Substitutions in a nanobody directed at Ignicoccus dephospho-CoA kinase

The nanobody covered a surface of Ignicoccus dephospho-CoA kinase made up of neighbouring strands, their loops and flanking helices, where charged and hydrophobic side chains lie close together. All structures and binding outcomes described here were predicted, and none was measured.

Target sequence: MVKLIIVTTGLPGSGKGTFAKVAEQLKIPVIVMGDIVRSEVVRRGLDLTPENIRRVALQLREEEGSIAVAKRVAEKIRGLESCAVVIDGVRSLDEVEVFRKLGKVVIISIEAPFEVRLGRVLKRGRVDDVSEEELRKRDELEISLGIDKVMRNAEIVIENVSTLQDFVDKSKRLLSELLRTYCY

Starting nanobody: QVQLQESGGGLVQAGGSLRLSCAASGRTFSPNLMGWYRQAPGKERELVATISLLGDTDYADSVRGRFTIARDNAKNTVYLQMNSLNPEDTAVYYCNARLKHVGLGETYDYWGQGTQVTVSS

Backbone model:
Amino acid sequence: MVKLIIVTTGLPGSGKGTFAKVAEQLKIPVIVMGDIVRSEVVRRGLDLTPENIRRVALQLREEEGSIAVAKRVAEKIRGLESCAVVIDGVRSLDEVEVFRKLGKVVIISIEAPFEVRLGRVLKRGRVDDVSEEELRKRDELEISLGIDKVMRNAEIVIENVSTLQDFVDKSKRLLSELLRTYCY
Amino acid sequence: QVQLQESGGGLVQAGGSLRLSCAASGRTFSPNLMGWYRQAPGKERELVATISLLGDTDYADSVRGRFTIARDNAKNTVYLQMNSLNPEDTAVYYCNARLKHVGLGETYDYWGQGTQVTVSS
Repeated sequence: MVKLIIVTTGLPGSGKGTFAKVAEQLKIPVIVMGDIVRSEVVRRGLDLTPENIRRVALQLREEEGSIAVAKRVAEKIRGLESCAVVIDGVRSLDEVEVFRKLGKVVIISIEAPFEVRLGRVLKRGRVDDVSEEELRKRDELEISLGIDKVMRNAEIVIENVSTLQDFVDKSKRLLSELLRTYCY
Repeated sequence: QVQLQESGGGLVQAGGSLRLSCAASGRTFSPNLMGWYRQAPGKERELVATISLLGDTDYADSVRGRFTIARDNAKNTVYLQMNSLNPEDTAVYYCNARLKHVGLGETYDYWGQGTQVTVSS
């Protein structure tokens, strides 16, 4: 049964994907909130297009309220035999409260300054036209949706401001300590 | 969000030892950096020691080798073991917790009320 629920948060380009990979290397399952919506699009017989994903997300919210996706994640958590789980893509504290009913929640904010995140985003795409302005708009959108409130309620902040190896090492040390505290 | 309660201060003779504790409370784990500062009468508050969530430590030169900072994340508590005390260590010792949100450009410091350490000659 899951005892430890790790909720990750952070702005685009902060390193959540790398953190998730480290968690998987430590045998911690990762549930991505957006995958729940994508699965529902497929279940409804719809193509996986951005429009259909948005439409189904809105339909779920209308049918079941703001925590519709979180409820489905909670069901997946109940079926896990792991002691710990990482939940990626949480957008609100209401969703976090759903998970607190299942186990010990630790919110981890993965953070880097804007300039660092911009440099990473510019390096990733073969045809990436992301500008400084576009990243600022993405940050503003995420903040308008409440990610800053989740970040400010994080119990742990990990800085991702140096090398990839530094961040991998920090992530491994942190996750190992959490497992020792709550699982062993 | 984070409340800090110091304990363990008092009067001790030169050459003696004392252990300070600081319990942090709030929603979950201690902040990503915790530490001890001290302020002697008529002087500015100065750093004594810090410890990160992952256990990385730093010490002021004046206490290196004599003081040891330790952290118990399960208890949300930080400790300062002070050995070989001398009268120059006399000060009010303050627990500090720092939460830095580099992604939001924000830094929050939380302070305890302080505990008096007095070292008699």

Numbering is sequential along each chain and follows no antibody scheme.

In the starting model, Arg27 of CDR1 formed a salt bridge with target Glu97. In CDR2, Leu53 and Leu54 lay against target Ile156 and the C-terminal helix, respectively, and Asp56 paired with target Arg173. In CDR3, residues 101 to 103 hydrogen-bonded to target Glu111, while Leu104 and Glu106 met the helix bearing target Arg152. Each candidate was built on the current lead and compared with it.

1. T28L + L99A + L104H made the modelled interaction much weaker, and no reliable binding mode emerged. Binder Leu99 had rested on target Val157, and Leu104 on Asp148, Met151 and Arg152, whereas Thr28 was peripheral. Shortening one leucine and making the other polar may have removed useful hydrophobic contact.

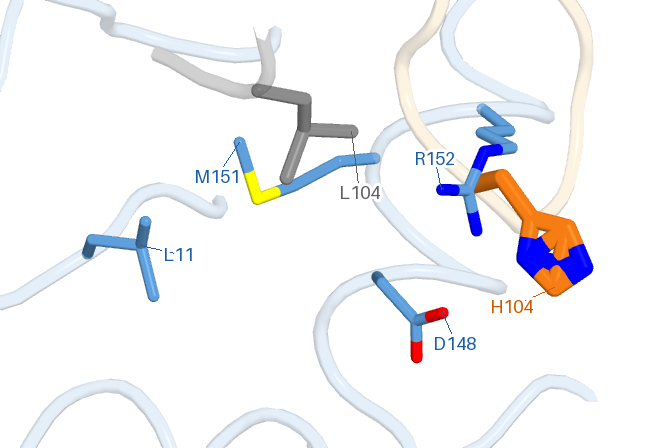
L104H overlaid on the earlier pose near Asp148, Met151 and Arg152, with the old side chain gray, the new one orange and target residues blue. Here and below, any dashes link polar atoms that lie close in one sampled model; the text counts only contacts that most of the models share.

2. With V102T + L104V, the modelled interface deteriorated sharply and the nanobody could not be placed with confidence. Binder Val102 had fitted against target Glu111, Ala112, Pro113 and Glu159. Threonine put a hydroxyl where a methyl had been, and valine shortened the reach of position 104, either of which could have loosened CDR3.

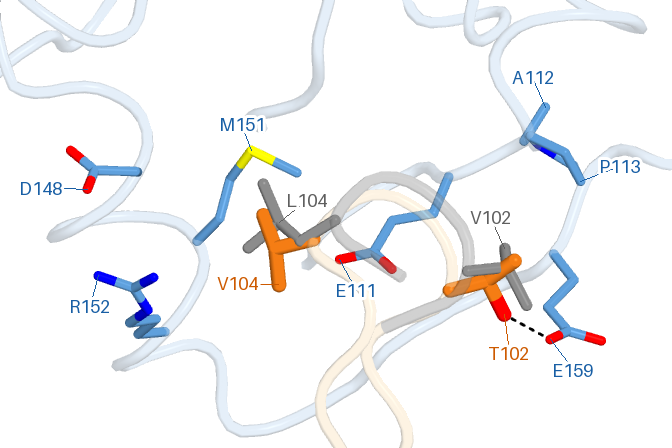
V102T + L104V with target Glu111, Pro113, Met151 and Arg152.

3. R27L + D56Y + H101W gave a far weaker modelled interaction, with no dependable structure. The replaced binder residues had all made polar contacts: Arg27 with target Glu97, Asp56 with Arg173 and His101 with Glu111. The new side chains could not form the salt bridges, but the individual costs were not separable.

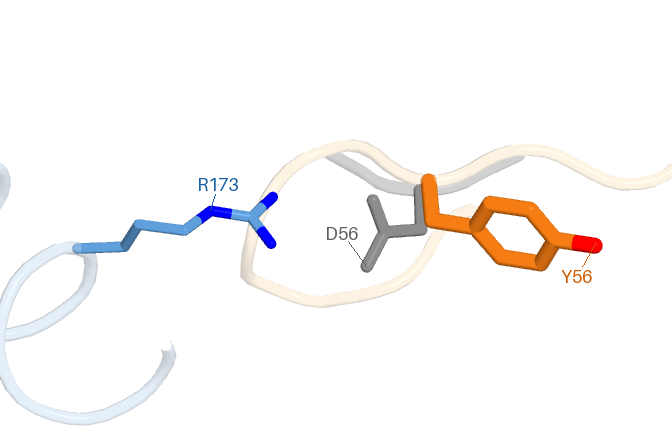
D56Y overlaid on the earlier pose beside target Arg173.

4. The candidate F29L + V102T + G103R suffered a large deterioration of the modelled interface, leaving its position uncertain. Binder Phe29 had only grazed the target, while Val102 and Gly103 had hydrogen-bonded to target Glu111 through the backbone. Arginine might have been too large to sit so close to the surface, although V102T had also appeared in candidate 2.

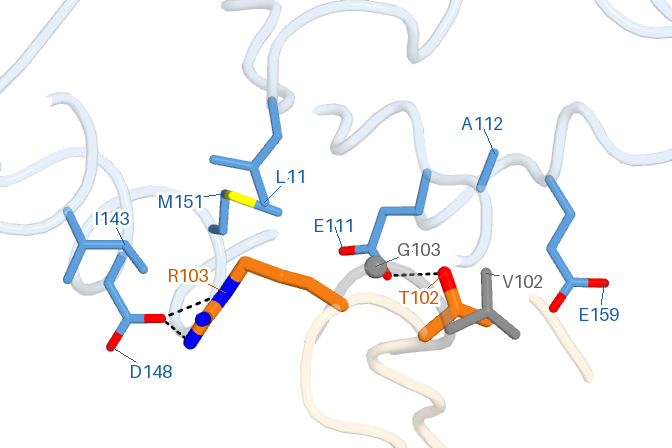
V102T + G103R with target Leu11, Glu111, Met151 and Glu159.

5. After R27N + L104P, the modelled interaction was again much weaker and no credible complex formed. Asparagine lacked the charge with which binder Arg27 had engaged target Glu97. Proline restricts the backbone and may have distorted CDR3, besides giving up the reach of leucine toward target Met151.

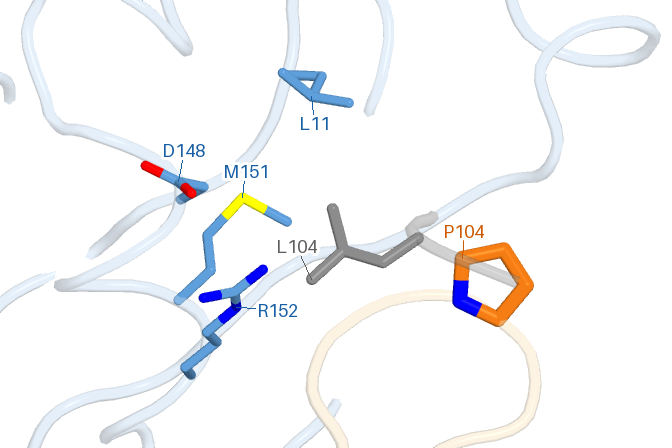
L104P with target Asp148, Met151 and Arg152.

6. F29L + H101D + V102Y caused the modelled interface to deteriorate severely, with no trustworthy placement. Aspartate at binder position 101 would have brought a negative charge to target Glu111, the former partner of histidine, and tyrosine may have crowded the site of Val102. The starting design remained the current lead.

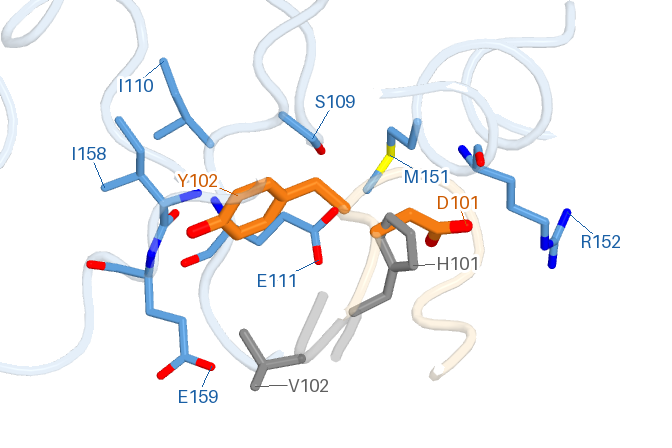
H101D + V102Y overlaid on the earlier pose near target Glu111, Arg152 and Glu159.

7. L53F + V102L + G103V left the modelled interaction about unchanged. Binder Phe53 kept target Ile156 and also reached Leu174, Glu177 and Leu178. Val103 added contact with target Leu11 and Met151, but Leu102 no longer lay against Ala112 or Glu111, although the backbone bonds to Glu111 held. Gains and losses may have cancelled, and the candidate was not carried forward.

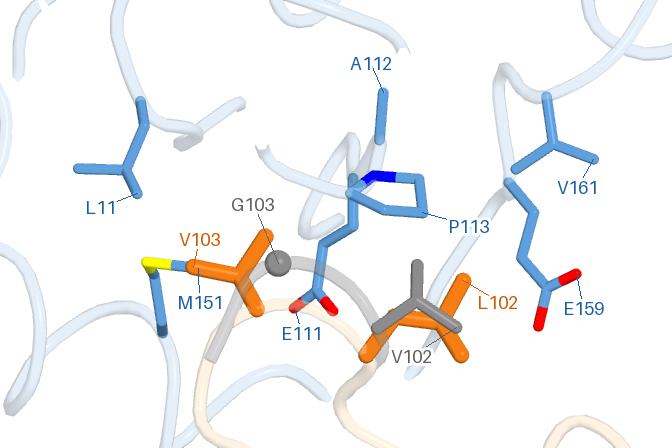
V102L + G103V with target Leu11, Glu111, Pro113 and Met151.

8. With L53F + G55Y + L99F + G103A, the modelled interface improved. Binder Phe53 again spanned target Ile156 and the C-terminal helix. Tyr55, replacing a glycine with no lasting contact, hydrogen-bonded to target Glu177 and Arg180. Phe99 lay on target Glu155 instead of Val157, and Ala103 nestled against Glu111 with the backbone bond intact. Broader coverage of the helix plausibly helped, and all four substitutions entered the current lead.

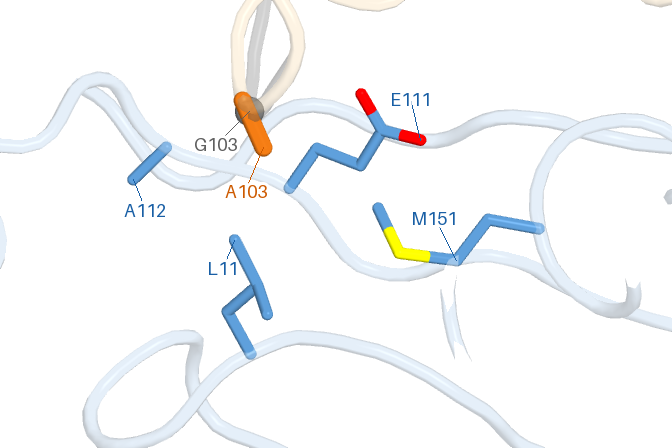
G103A with target Leu11, Glu111, Ala112 and Met151.

9. L54Y + H101Y + Y108K left the modelled interaction far weaker. Binder Tyr54 lost the backbone hydrogen bond that leucine had made to target Arg173, and the neighbouring Asp56 salt bridge disappeared. Tyr101 abandoned target Glu111 for Met151, Arg152 and Val157. Lys108 dropped the hydrogen bond of tyrosine to target Arg152, perhaps through like-charge repulsion. The added aromatic contact apparently could not offset these polar losses.

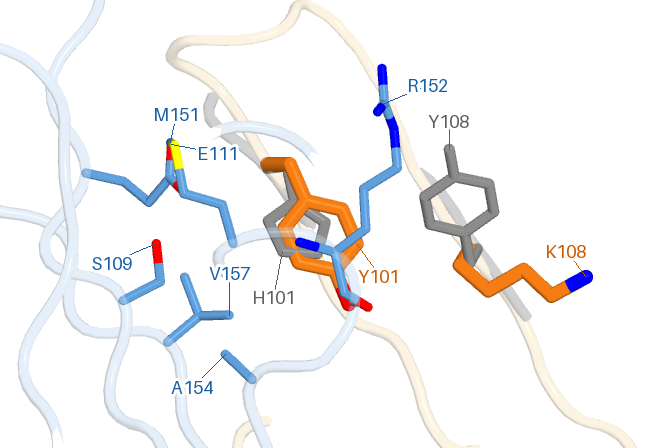
H101Y + Y108K with target Glu111, Met151, Arg152 and Val157.

10. The modelled interface deteriorated with D58K + A103V. Binder position 58 made no persistent contact before or after. Val103 reached target Leu11 and Met151, but its neighbour Val102 slipped off Glu111 and Ala112, as Leu102 had in candidate 7. The branched side chain may have displaced the loop, though an indirect effect of the charge reversal could not be excluded.

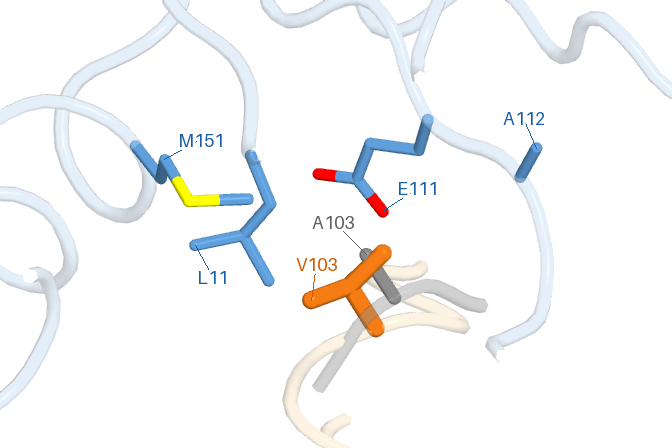
A103V with target Leu11, Glu111, Ala112 and Met151.

11. R27G + L54V made the modelled interaction stronger. In the current lead, binder Arg27 had no longer paired with target Glu97 and only brushed Asn153, so glycine sacrificed little. Val54 kept the backbone bond to target Arg173 but lost touch with Leu174. Binder Asn32 gained a backbone-to-backbone hydrogen bond with target Glu155, possibly reflecting a better-seated CDR1. This candidate became the current lead.

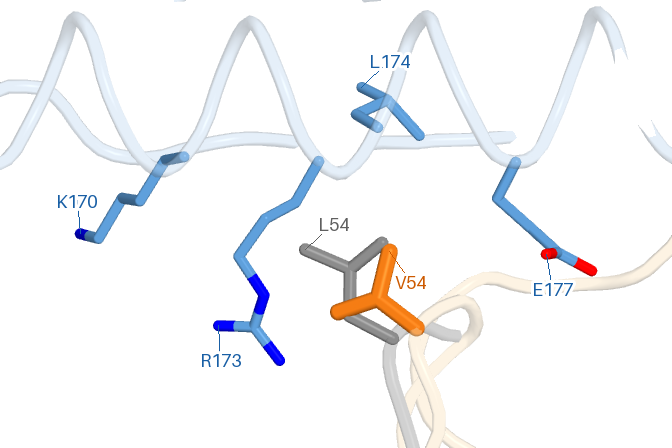
L54V with target Lys170, Arg173, Leu174 and Glu177.

12. N32I + Y55Q + F99H + V102L produced a large deterioration in the modelled interface. Binder Ile32 still touched target Ile156 but lost the hydrogen bonds to the Glu155 and Val157 backbone. Gln55 failed to reproduce the bonds of tyrosine to target Glu177 and Arg180. His99 traded contact with target Glu155 for a bond to the Ala154 backbone, and Leu102 withdrew from Ala112 and Pro113. The losses were spread over all three CDRs.

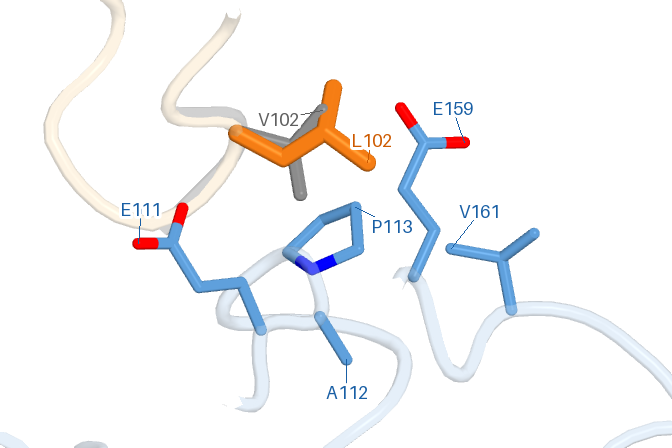
V102L with target Glu111, Ala112, Pro113 and Glu159.

13. For F29V + F53P + L104I, the modelled interaction became much weaker and no reliable arrangement was found. Binder Phe29 had lain against target Glu155, and Phe53 had bridged Ile156 and the C-terminal helix, a span proline could hardly match. Isoleucine kept position 104 hydrophobic, but its different branching may have fitted the Met151 site less well.

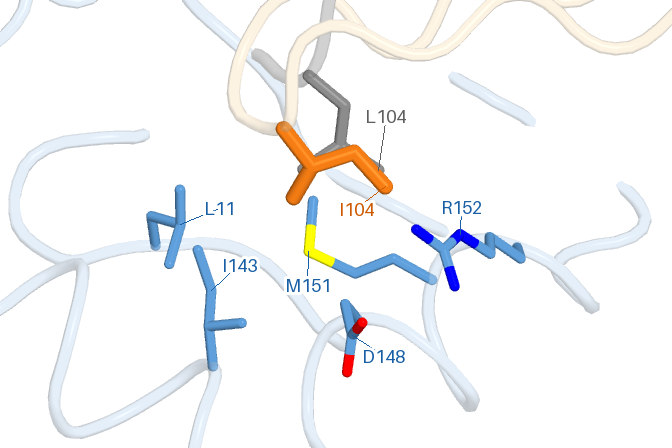
L104I with target Asp148, Met151 and Arg152.

14. S30Y + F53L + L104F + E106T weakened the modelled interaction. Binder Tyr30 bonded to target Glu155 and Tyr182, but Asn32 lost its own backbone bond to Glu155. Leu53 retained only target Leu174, and Thr106 gave up the salt bridge to Arg152. Phe104 kept the same partners as leucine, suggesting that the cost lay mainly elsewhere.

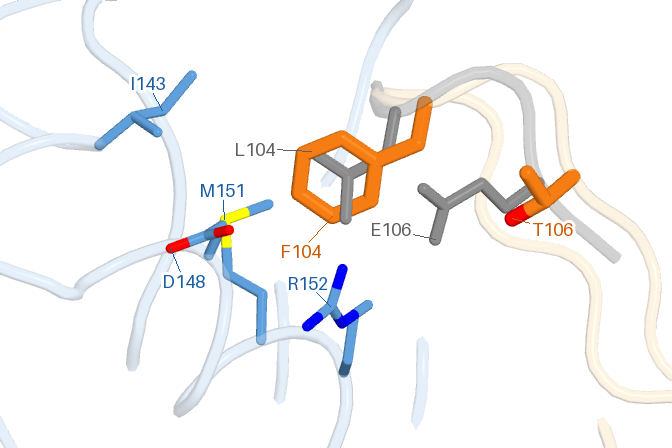
L104F + E106T with target Ile143, Asp148, Met151 and Arg152.

15. G27R + T28V + N32Y improved the modelled interface. Binder Arg27 paired with target Glu97 again, despite the like charge of nearby Arg100. Val28 settled on target Glu155, which threonine had only skimmed. Tyr32 lost the bond to the target Val157 backbone but kept that to Glu155, and its ring covered Ile156 and Ile158. These CDR1 substitutions were carried forward together, their separate contributions unresolved.

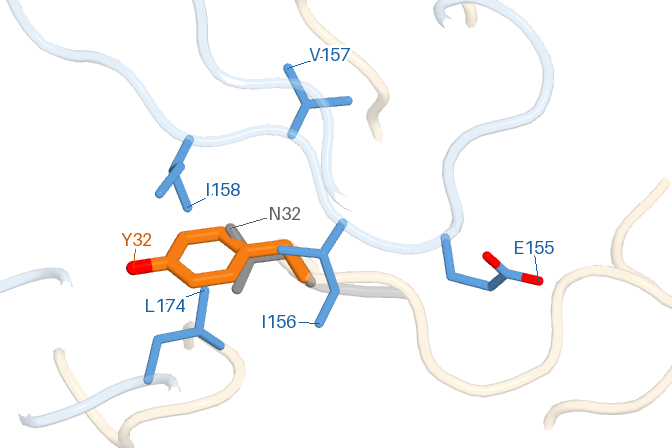
N32Y with target Glu155, Ile156, Val157 and Ile158.

16. With F29Q + A103W, the modelled interaction was far weaker and the complex could not be confidently predicted. Binder Phe29 had rested on target Lys104, and Ala103 against Glu111. Tryptophan was probably too bulky for this close approach, and glutamine may have cost CDR1 a supporting aromatic ring.

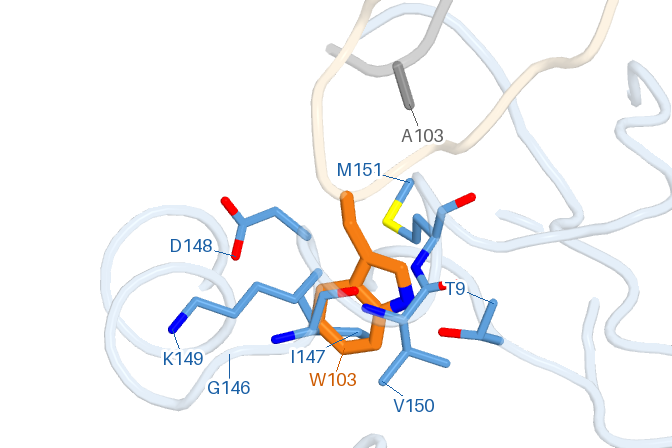
A103W overlaid on the earlier pose near target Ile147, Asp148 and Met151.

Candidate 15 was the best design overall, with a confidently modelled interface and a predicted interaction far stronger than at the start. Its net substitutions were T28V + N32Y + L53F + L54V + G55Y + L99F + G103A.

Final nanobody: QVQLQESGGGLVQAGGSLRLSCAASGRVFSPYLMGWYRQAPGKERELVATISFVYDTDYADSVRGRFTIARDNAKNTVYLQMNSLNPEDTAVYYCNARFKHVALGETYDYWGQGTQVTVSS

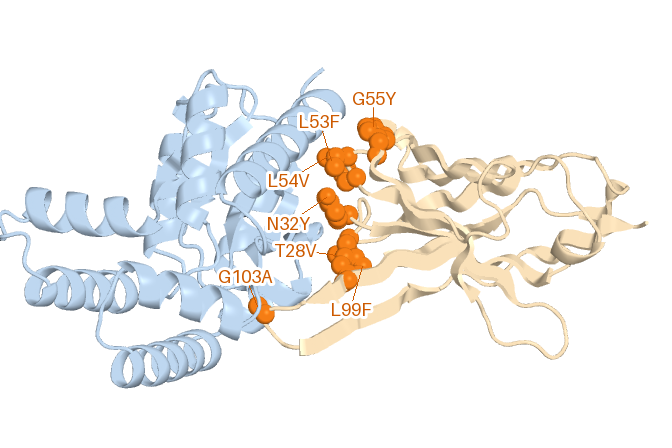
The final complex, with the target pale blue, the binder pale orange and side chains that differ from the start shown as orange spheres.

The predictions favored a compact CDR3 tip against target Glu111, with histidine at binder position 101, valine at 102 and a small residue such as alanine at 103. Beside it, Leu104 covered target Met151, while Glu106 and Tyr108 supplied polar partners for Arg152. At the C-terminal helix, the preferred binder residues were Phe53 over target Ile156, Leu174 and Leu178, Tyr55 bonding to Glu177 and Arg180, and compact Val54 with acidic Asp56 at Arg173. Around target Glu155 and the adjoining strand, the models favored Val28, Phe99 and Tyr32, the last combining a backbone bond with hydrophobic cover. Arg27 could pair with target Glu97 but was not essential.

The predictions argued against large side chains at binder position 103, polar or shortened ones at 104, and the loss of polar partners for target Glu111, Arg152 or Arg173. Every candidate that replaced binder Phe29 or His101 also fared much worse. Because substitutions always came in groups, these preferences remain inferences from combinations.